A nanobody and its variants against a DUF3253 domain-containing protein

The starting design was a nanobody of 119 residues, which sat against a mostly loop-built surface of its target, a DUF3253 domain-containing protein from Pseudomonadota. All structures and binding outcomes here were predicted from modeled complexes, not measured.

The target sequence: MSQESEGHAPETIEQAILDLLTRREPGRTVSPMDVARALGSDHPDDWGPLMQPVRRAAVKLMKEGRLVITRKGRPVDPDDFRGVYRLSLPSDASPDDQGAGNSASV

The starting binder: EVQLVESGGGVVQPGGSLRLSCAASGFTLGDKVMYWYRQAAGIERELIASITSSGIILYVDSVKGRFTISRDNSENTMYLQMNSLRAEDTGLYYCATVIFRGGEGRWVWGQGTLVTVSS

Predicted complex (target, then binder):
């Protein structure tokens, strides 16, 4: 059964993801359900089937460097992750984990 | 161990050029999405460019046409050629990527290299 026959090409889903990420306040994440609802459906029977197409689009976009999929605030392996996930932008990444700014470079 | 080391920063006049390097060790740079960021004093860092393993390159609008990202996989090094530099380009420049261990990802950052554009 093709979920794409419900009116959403993969490119349309990708654009919905990027639009939501662009319109969110910096540092905020987007859920895959937010994406499904933005594609024009508030009813569970309509957005439930979109969850896998959204996941596929998110994985493709992450491999293209356009977003980062996270769980519990950490990036996931786009080829091997399970469970509840969020979407974020690479521009939201923080250098605090590496101690950036502790010393002058050169 | 996984490391990123930036170099090539310095003081340059407006309109000048610099070439930054990001040397990677402990992983193959060409297999990752690699990113350049910059941070001016007192503000949040800004993503400016990225390059994927397949060679897809993205720039933010403020650097398009002036900066060129590239890599040399035989040297395990990424570069940022910066032309037509402006005072607004002053800041610490970092490279970064995501490394996975045991299924968990972590951002890895260099320590940064300082670029100062002043007359």
């Amino acid at each position: 059964m093709s979920q794409e026959s419900e009116g959403h090409a993969p490119e349309t889903i990708e654009q919905a993801i990027l639009d939501l990420l662009t319109r969110r306040e910096p540092g905020r994440t987007v859920s895959p359900m937010d994406v499904a609802r933005a594609l024009g459906s508030d009813h569970p029977d309509d957005w439930g089937p979109l969850m896998q197409p959204v996941r596929r689009a998110a994985v493709k976009l992450m491999k293209e460097g356009r977003l980062v999929i996270t769980r519990k605030g950490r990036p996931v392996d786009p080829d091997d992750f399970r469970g509840v996930y969020r979407l974020s932008l690479p521009s939201d990444a923080s250098p605090d984990d590496q101690g950036a700014g502790n010393s002058a470079s050169v | 161990e996984v490391q990123l080391v930036e170099s090539g920063g310095g003081v340059v006049q407006p309109g000048g050029s610099l070439r930054l390097s990001c040397a990677a060790s402990g992983f193959t740079l060409g297999d990752k999405v690699m990113y350049w960021y910059r941070q001016a004093a007192g503000i949040e860092r800004e993503l400016i460019a990225s390059i994927t393993s397949s060679g897809i390159i993205l720039y933010v609008d403020s650097v398009k046409g002036r900066f060129t990202i590239s890599r040399d996989n035989s040297e395990n090094t990424m570069y940022l050629q910066m032309n037509s530099l402006r005072a607004e380009d002053t800041g610490l420049y970092y490279c970064a990527t995501v490394i996975f261990r045991g299924g968990e990802g972590r951002w890895v950052w260099g320590q940064g290299t300082l670029v100062t554009v002043s007359s």

Numbering runs sequentially along each chain, with no antibody scheme. The binder's V33 in CDR1, with T52 and L58 in CDR2, covered the target's E64 to R66. Its Y35 and framework residues Y37, R45, L47 and W109 lined the target stretch from P90 to P95. In CDR3, V98, F100 and G105 followed the target loop from P75 to P78, while W107 reached the target's V68, P90 and A93. Each variant was made from, and compared with, the best design so far, which I'll call the parent sequence.

We begin with Y to L at position 35, a variant predicted to leave the binder far less able to bind the target. The tyrosine had rested on the target's P90, and with leucine no reliable pose emerged. Aromatic rings offer proline a flat face to lie against, which a branched leucine may have been unable to replace.

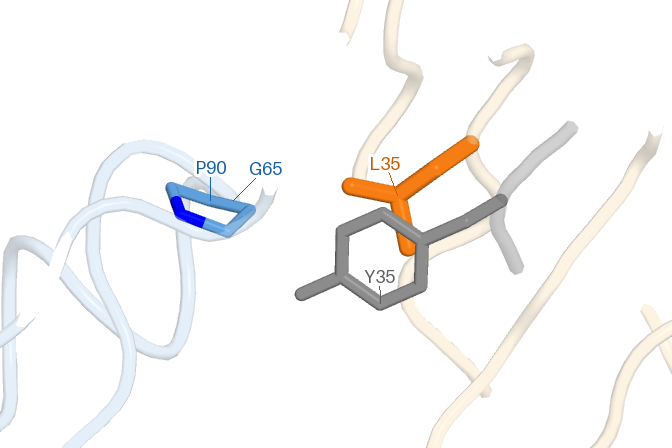
Y to L at position 35 near target G65 and P90, with the old side chain gray, the new one orange and target residues blue. Each close-up shows one of several predicted models, with close polar atoms joined by dashes; some don't hold up in repeat predictions, and the text doesn't count them.

With V to I at position 98, in CDR3, affinity was expected to increase. Valine had touched the target's P75, and isoleucine kept that contact while also reaching V68, on a target strand. Its extra carbon probably filled a little hydrophobic space between the two. This variant became the parent sequence.

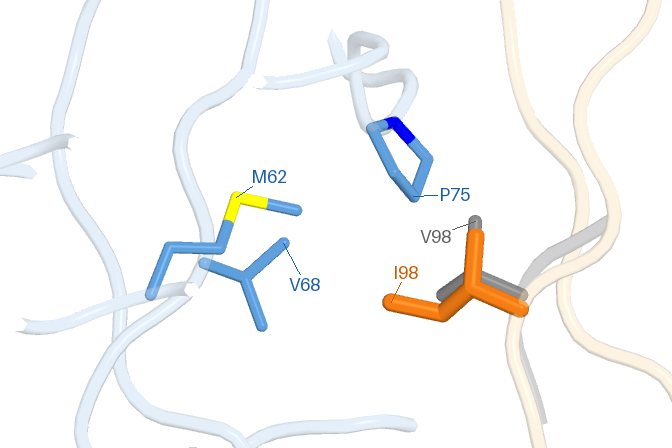
V to I at position 98, with target M62, V68 and P75.

The prediction for L to N at position 58, in CDR2, flagged little change in affinity. Leucine had leaned against the target's R66, whereas asparagine formed a hydrogen bond to the target backbone at E64. One interaction seems to have paid for the other, and the edit was not kept.

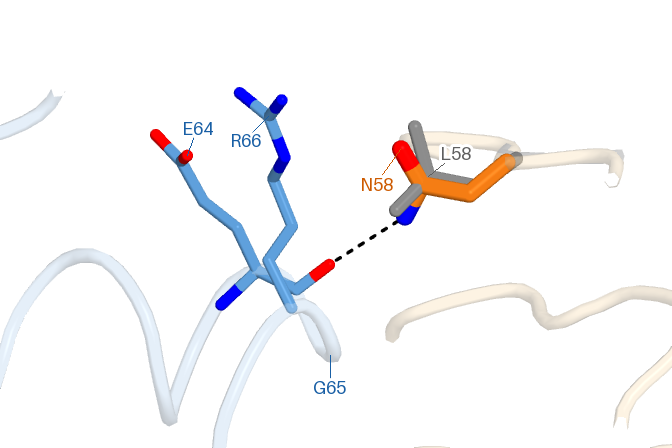
L to N at position 58, beside target E64, G65 and R66.

Two CDR1 edits together, K to L at position 32 and Y to F at position 35, were predicted to leave the binder better able to bind. Position 32 had no steady target contact before or after. Phenylalanine, which keeps the ring but lacks the hydroxyl, stayed on the target's P90 and added G65, while the binder's W107 traded target P90 for P75. The contacts pointed toward position 35, but neither edit was tried alone. Both were carried forward.

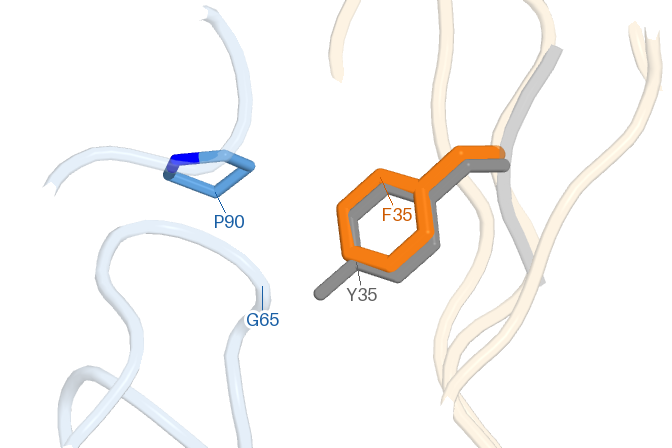
Y to F at position 35, with target G65 and P90.

Given F to V at position 35 and G to A at position 105, affinity was expected to fall steeply. The parent sequence had a ring on the target's G65 and P90, and a backbone-to-backbone hydrogen bond from its glycine to the target's P75. The variant could not be placed with confidence. Losing the ring, crowding that bond with a methyl group, or both could have been responsible.

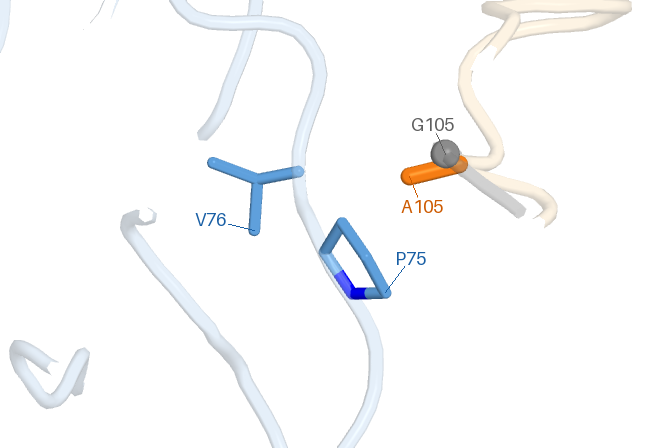
G to A at position 105, laid onto the parent sequence's pose beside target P75 and V76.

For I to L at position 99 with F to E at position 100, both in CDR3, the forecast was a large loss of affinity. I99 had no lasting target contact, but F100 had spread across the target's M62, V76, D77 and P78. No dependable pose remained. A negative charge would plausibly suit this largely nonpolar patch poorly, especially beside an aspartate, though the two edits were not separated.

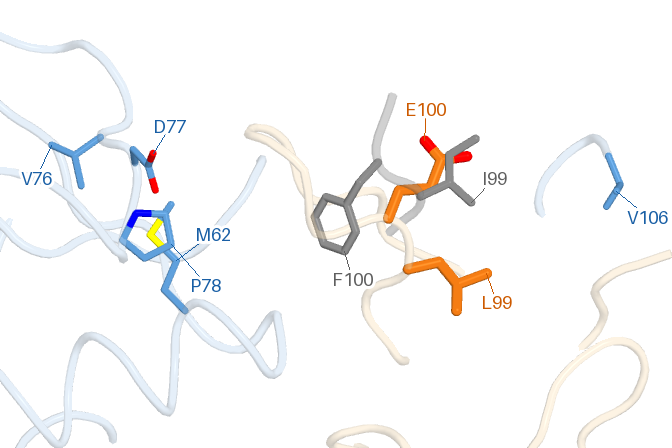
I to L at position 99 and F to E at position 100, with target M62, V76, D77 and P78.

The variant with T to Y at position 52 was predicted to be much less able to bind. Threonine had sat against E64, at the end of a target helix, and with tyrosine the complex had no convincing arrangement. There may simply have been too little room for a large ring.

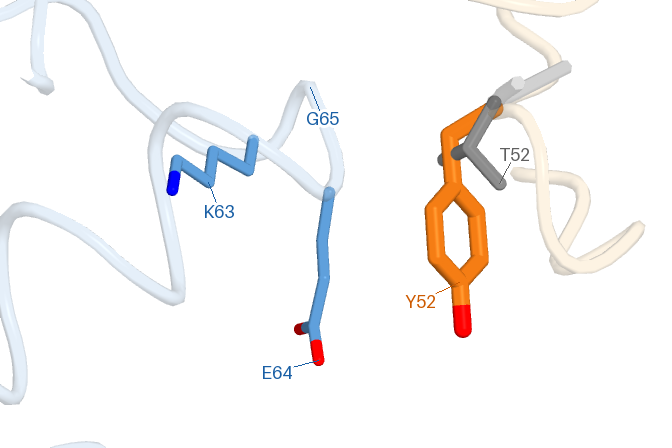
T to Y at position 52, near target K63, E64 and G65.

With L to Y at position 58 and G to L at position 105, a sharp decrease in affinity was expected. The original residues had supplied contact with the target's R66 and the backbone bond to its P75, and the variant's placement was uncertain. A side chain at 105 might have obstructed the close approach of the backbones, but the tyrosine could also have contributed.

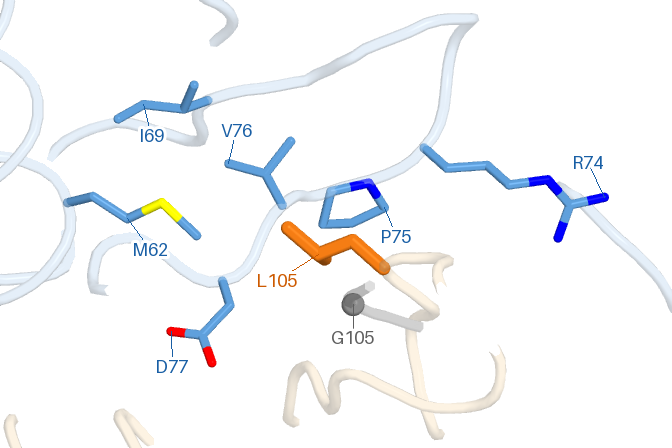
G to L at position 105, laid onto the parent sequence's pose near target R74, P75, V76 and D77.

The prediction for R to D at position 106 with W to M at position 107 flagged a large affinity loss. In the parent sequence, R106 had no steady partner, while W107 lay on the target's P75 and A93. The variant gave no trustworthy pose. Flexible methionine may have been a poor substitute for the broad tryptophan ring, although the charge reversal next door could have mattered too.

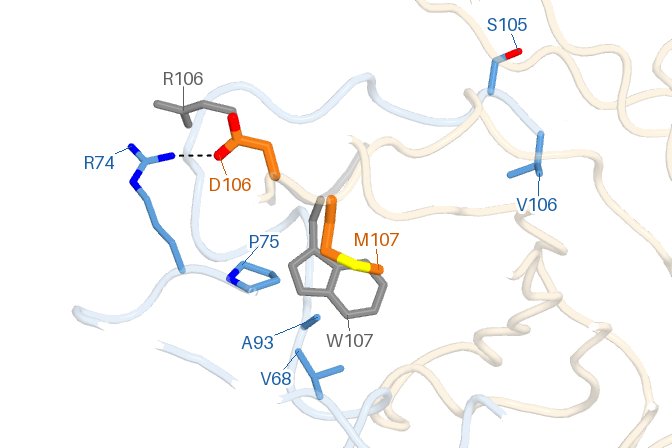
R to D at position 106 and W to M at position 107, with target V68, R74, P75 and A93.

T to S at position 52 was predicted to improve the binder's hold on the target. Serine still touched the target's E64, and two contacts appeared nearby, from binder V33 to target K63 and from binder I56 to target E64. Removing a methyl group perhaps let these loops settle closer to the helix end. This became the parent sequence.

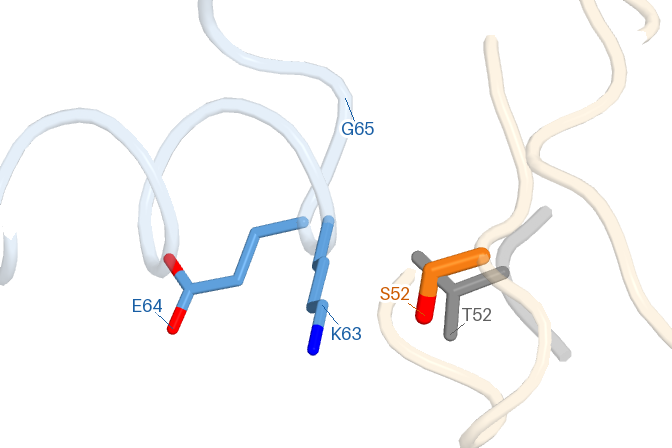
T to S at position 52, near target K63, E64 and G65.

In the case of V to S at position 33, affinity was expected to decrease. Valine's packing against the target's K63 and G65 gave way to a hydrogen bond with the K63 backbone. A hydroxyl must give up water to make such a bond, so the gain may not have covered the lost packing.

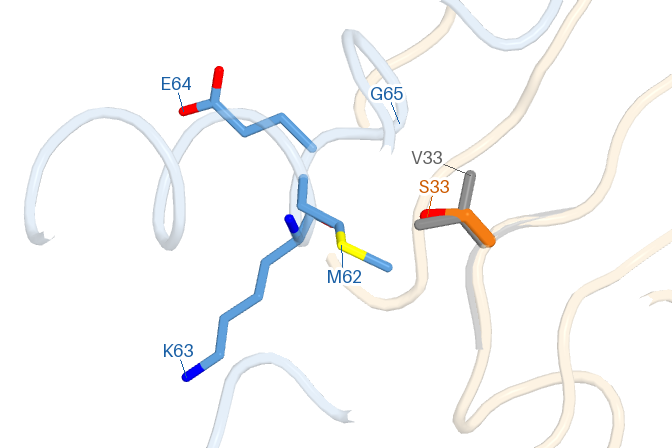
V to S at position 33, with target M62 through G65.

For R to S at position 106 with W to M at position 107, the forecast was lower affinity. Serine only grazed the target's R74 and Q98. Tryptophan's contacts with target P75 and A93 disappeared, and the methionine backbone bonded to target Q98 instead. The binder's Y37 picked up A93, apparently without making up the difference.

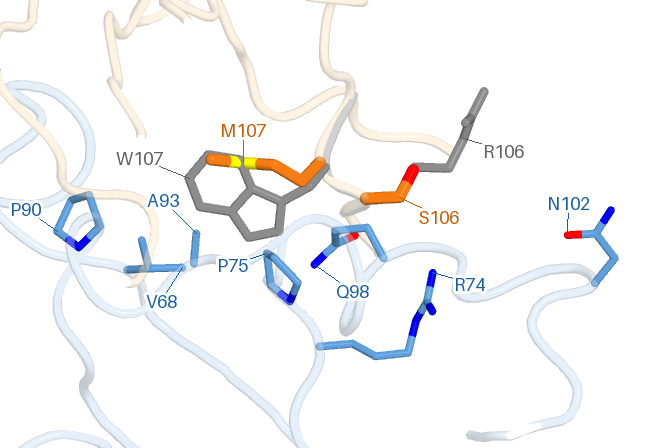
R to S at position 106 and W to M at position 107, with target R74, P75, A93 and Q98.

V to W at position 33 was predicted to leave the binder less able to bind. Where valine had touched the target's K63 and G65, tryptophan reached M62, G65, L67, V68 and P90, and the pose shifted. The binder's S52 and S54 gained hydrogen bonds to the K63 backbone, but its I98 lost V68 and its F100 lost M62. The large ring seems to have won its contacts at the expense of CDR3.

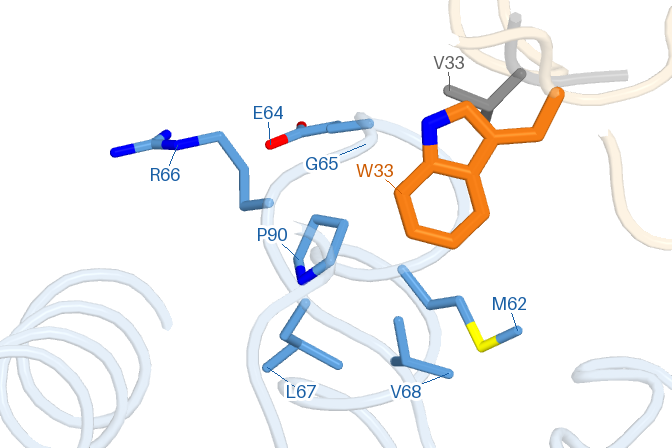
V to W at position 33, among target M62, G65, L67, V68 and P90.

With R to S at position 106 alone, affinity was expected to stay about level. Arginine had made no steady contact, and serine's new hydrogen bond to the target's R74 brought no clear benefit, so the parent sequence stood. By inference, the loss when this same edit was paired with methionine at 107 came mainly from removing the tryptophan.

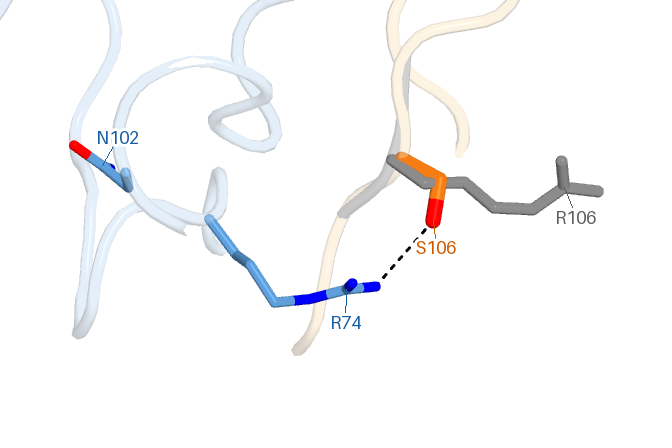
R to S at position 106, with target R74 and N102.

The prediction for V to Q at position 108, in CDR3, flagged essentially unchanged affinity. Valine had only brushed the target's S103, and glutamine found no regular partner, so there was probably little at stake. The edit was not carried forward.

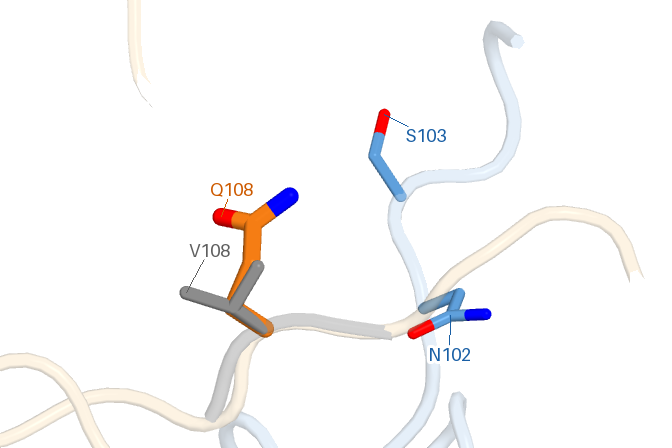
V to Q at position 108, near target N102 and S103.

The variant combining F to H at position 35 and L to Y at position 58 was predicted to bind less well. Histidine kept a ring on the target's P90, though a smaller and more polar one, while tyrosine lost leucine's contact with the target's R66. Either change could have accounted for the decline.

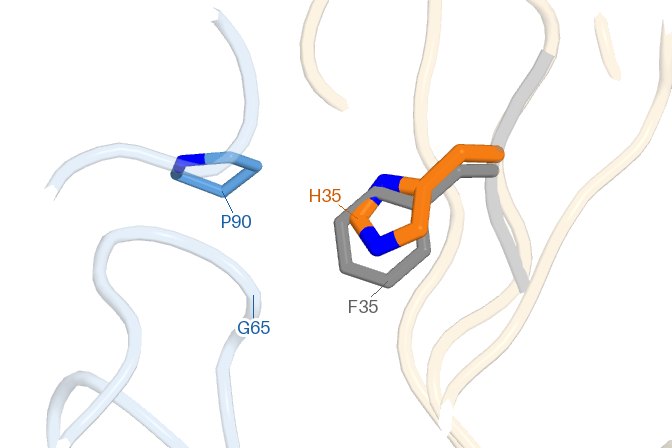
F to H at position 35, with target G65 and P90.

Given I to M at position 56, in CDR2, and G to R at position 105, affinity was expected to drop a long way. Isoleucine had rested on the target's E64 and glycine had bonded to its P75, but the variant had no credible pose. Like the alanine and leucine variants at 105, this suggested little room for a side chain, although each carried a second edit.

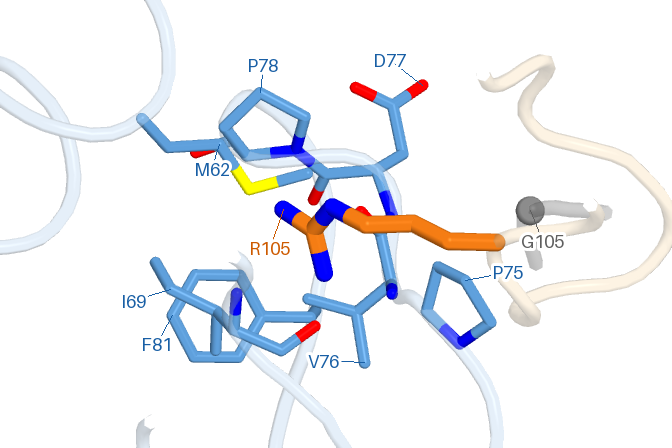
G to R at position 105, laid onto the parent sequence's pose near target M62, I69 and P75 through P78.

For S to R at position 52, the forecast was a large affinity loss. Serine had fitted against the target's E64, whereas arginine merely skimmed K63. The binder's V33, L47 and I56 also lost their contacts with target K63, P90 and E64, respectively. A positive charge near glutamate might look attractive, but as with tyrosine here, bulk appears to have decided the matter.

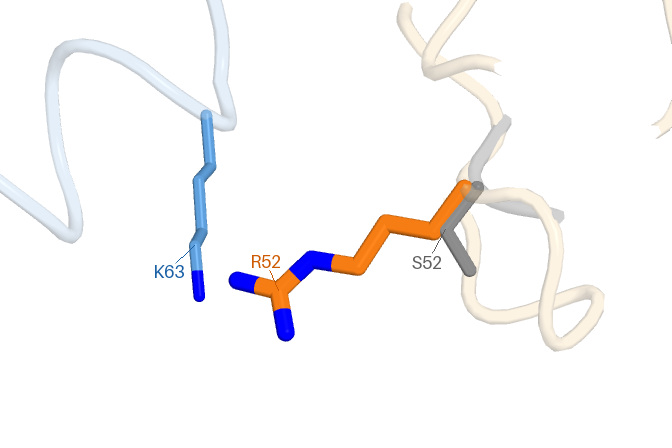
S to R at position 52 beside target K63, with the earlier binder laid onto the new pose.

The best design overall therefore carried K to L at position 32, Y to F at position 35, T to S at position 52 and V to I at position 98. It was predicted to bind far better than the start, with a confidently modeled interface.

Its sequence: EVQLVESGGGVVQPGGSLRLSCAASGFTLGDLVMFWYRQAAGIERELIASISSSGIILYVDSVKGRFTISRDNSENTMYLQMNSLRAEDTGLYYCATIIFRGGEGRWVWGQGTLVTVSS

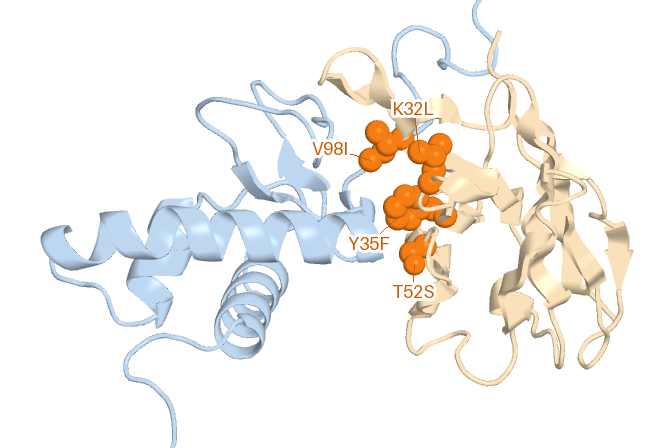
The whole final complex, with the target pale blue, the binder pale orange and side chains that differ from the start as orange spheres.

So what did this target want from a binder? Around the target's V68 and its P75 to P78 loop, the predictions favored a hydrophobic CDR3, with isoleucine at 98, phenylalanine at 100 and tryptophan at 107. The binder's G103 and G105 added backbone bonds to target D77 and P75, though the case for keeping F100 and G105 rested on paired edits. At the target's P90, the predictions favored an aromatic ring at binder position 35, with phenylalanine in the best design. The framework's Y37, R45, L47 and W109 supported that side of the interface but were never varied.

Against the target's K63 to G65, the predictions favored compact side chains, valine at binder position 33 and serine at 52. There was some freedom at the edges, with asparagine tolerated at 58, serine at 106 and glutamine at 108. They argued against bulk at 33 or 52, against losing the rings at 35 and 107, and more tentatively against a negative charge at 100 or any side chain at 105. Trading packing for a new hydrogen bond never improved predicted binding, and the favored variants kept the existing fit while extending it a little.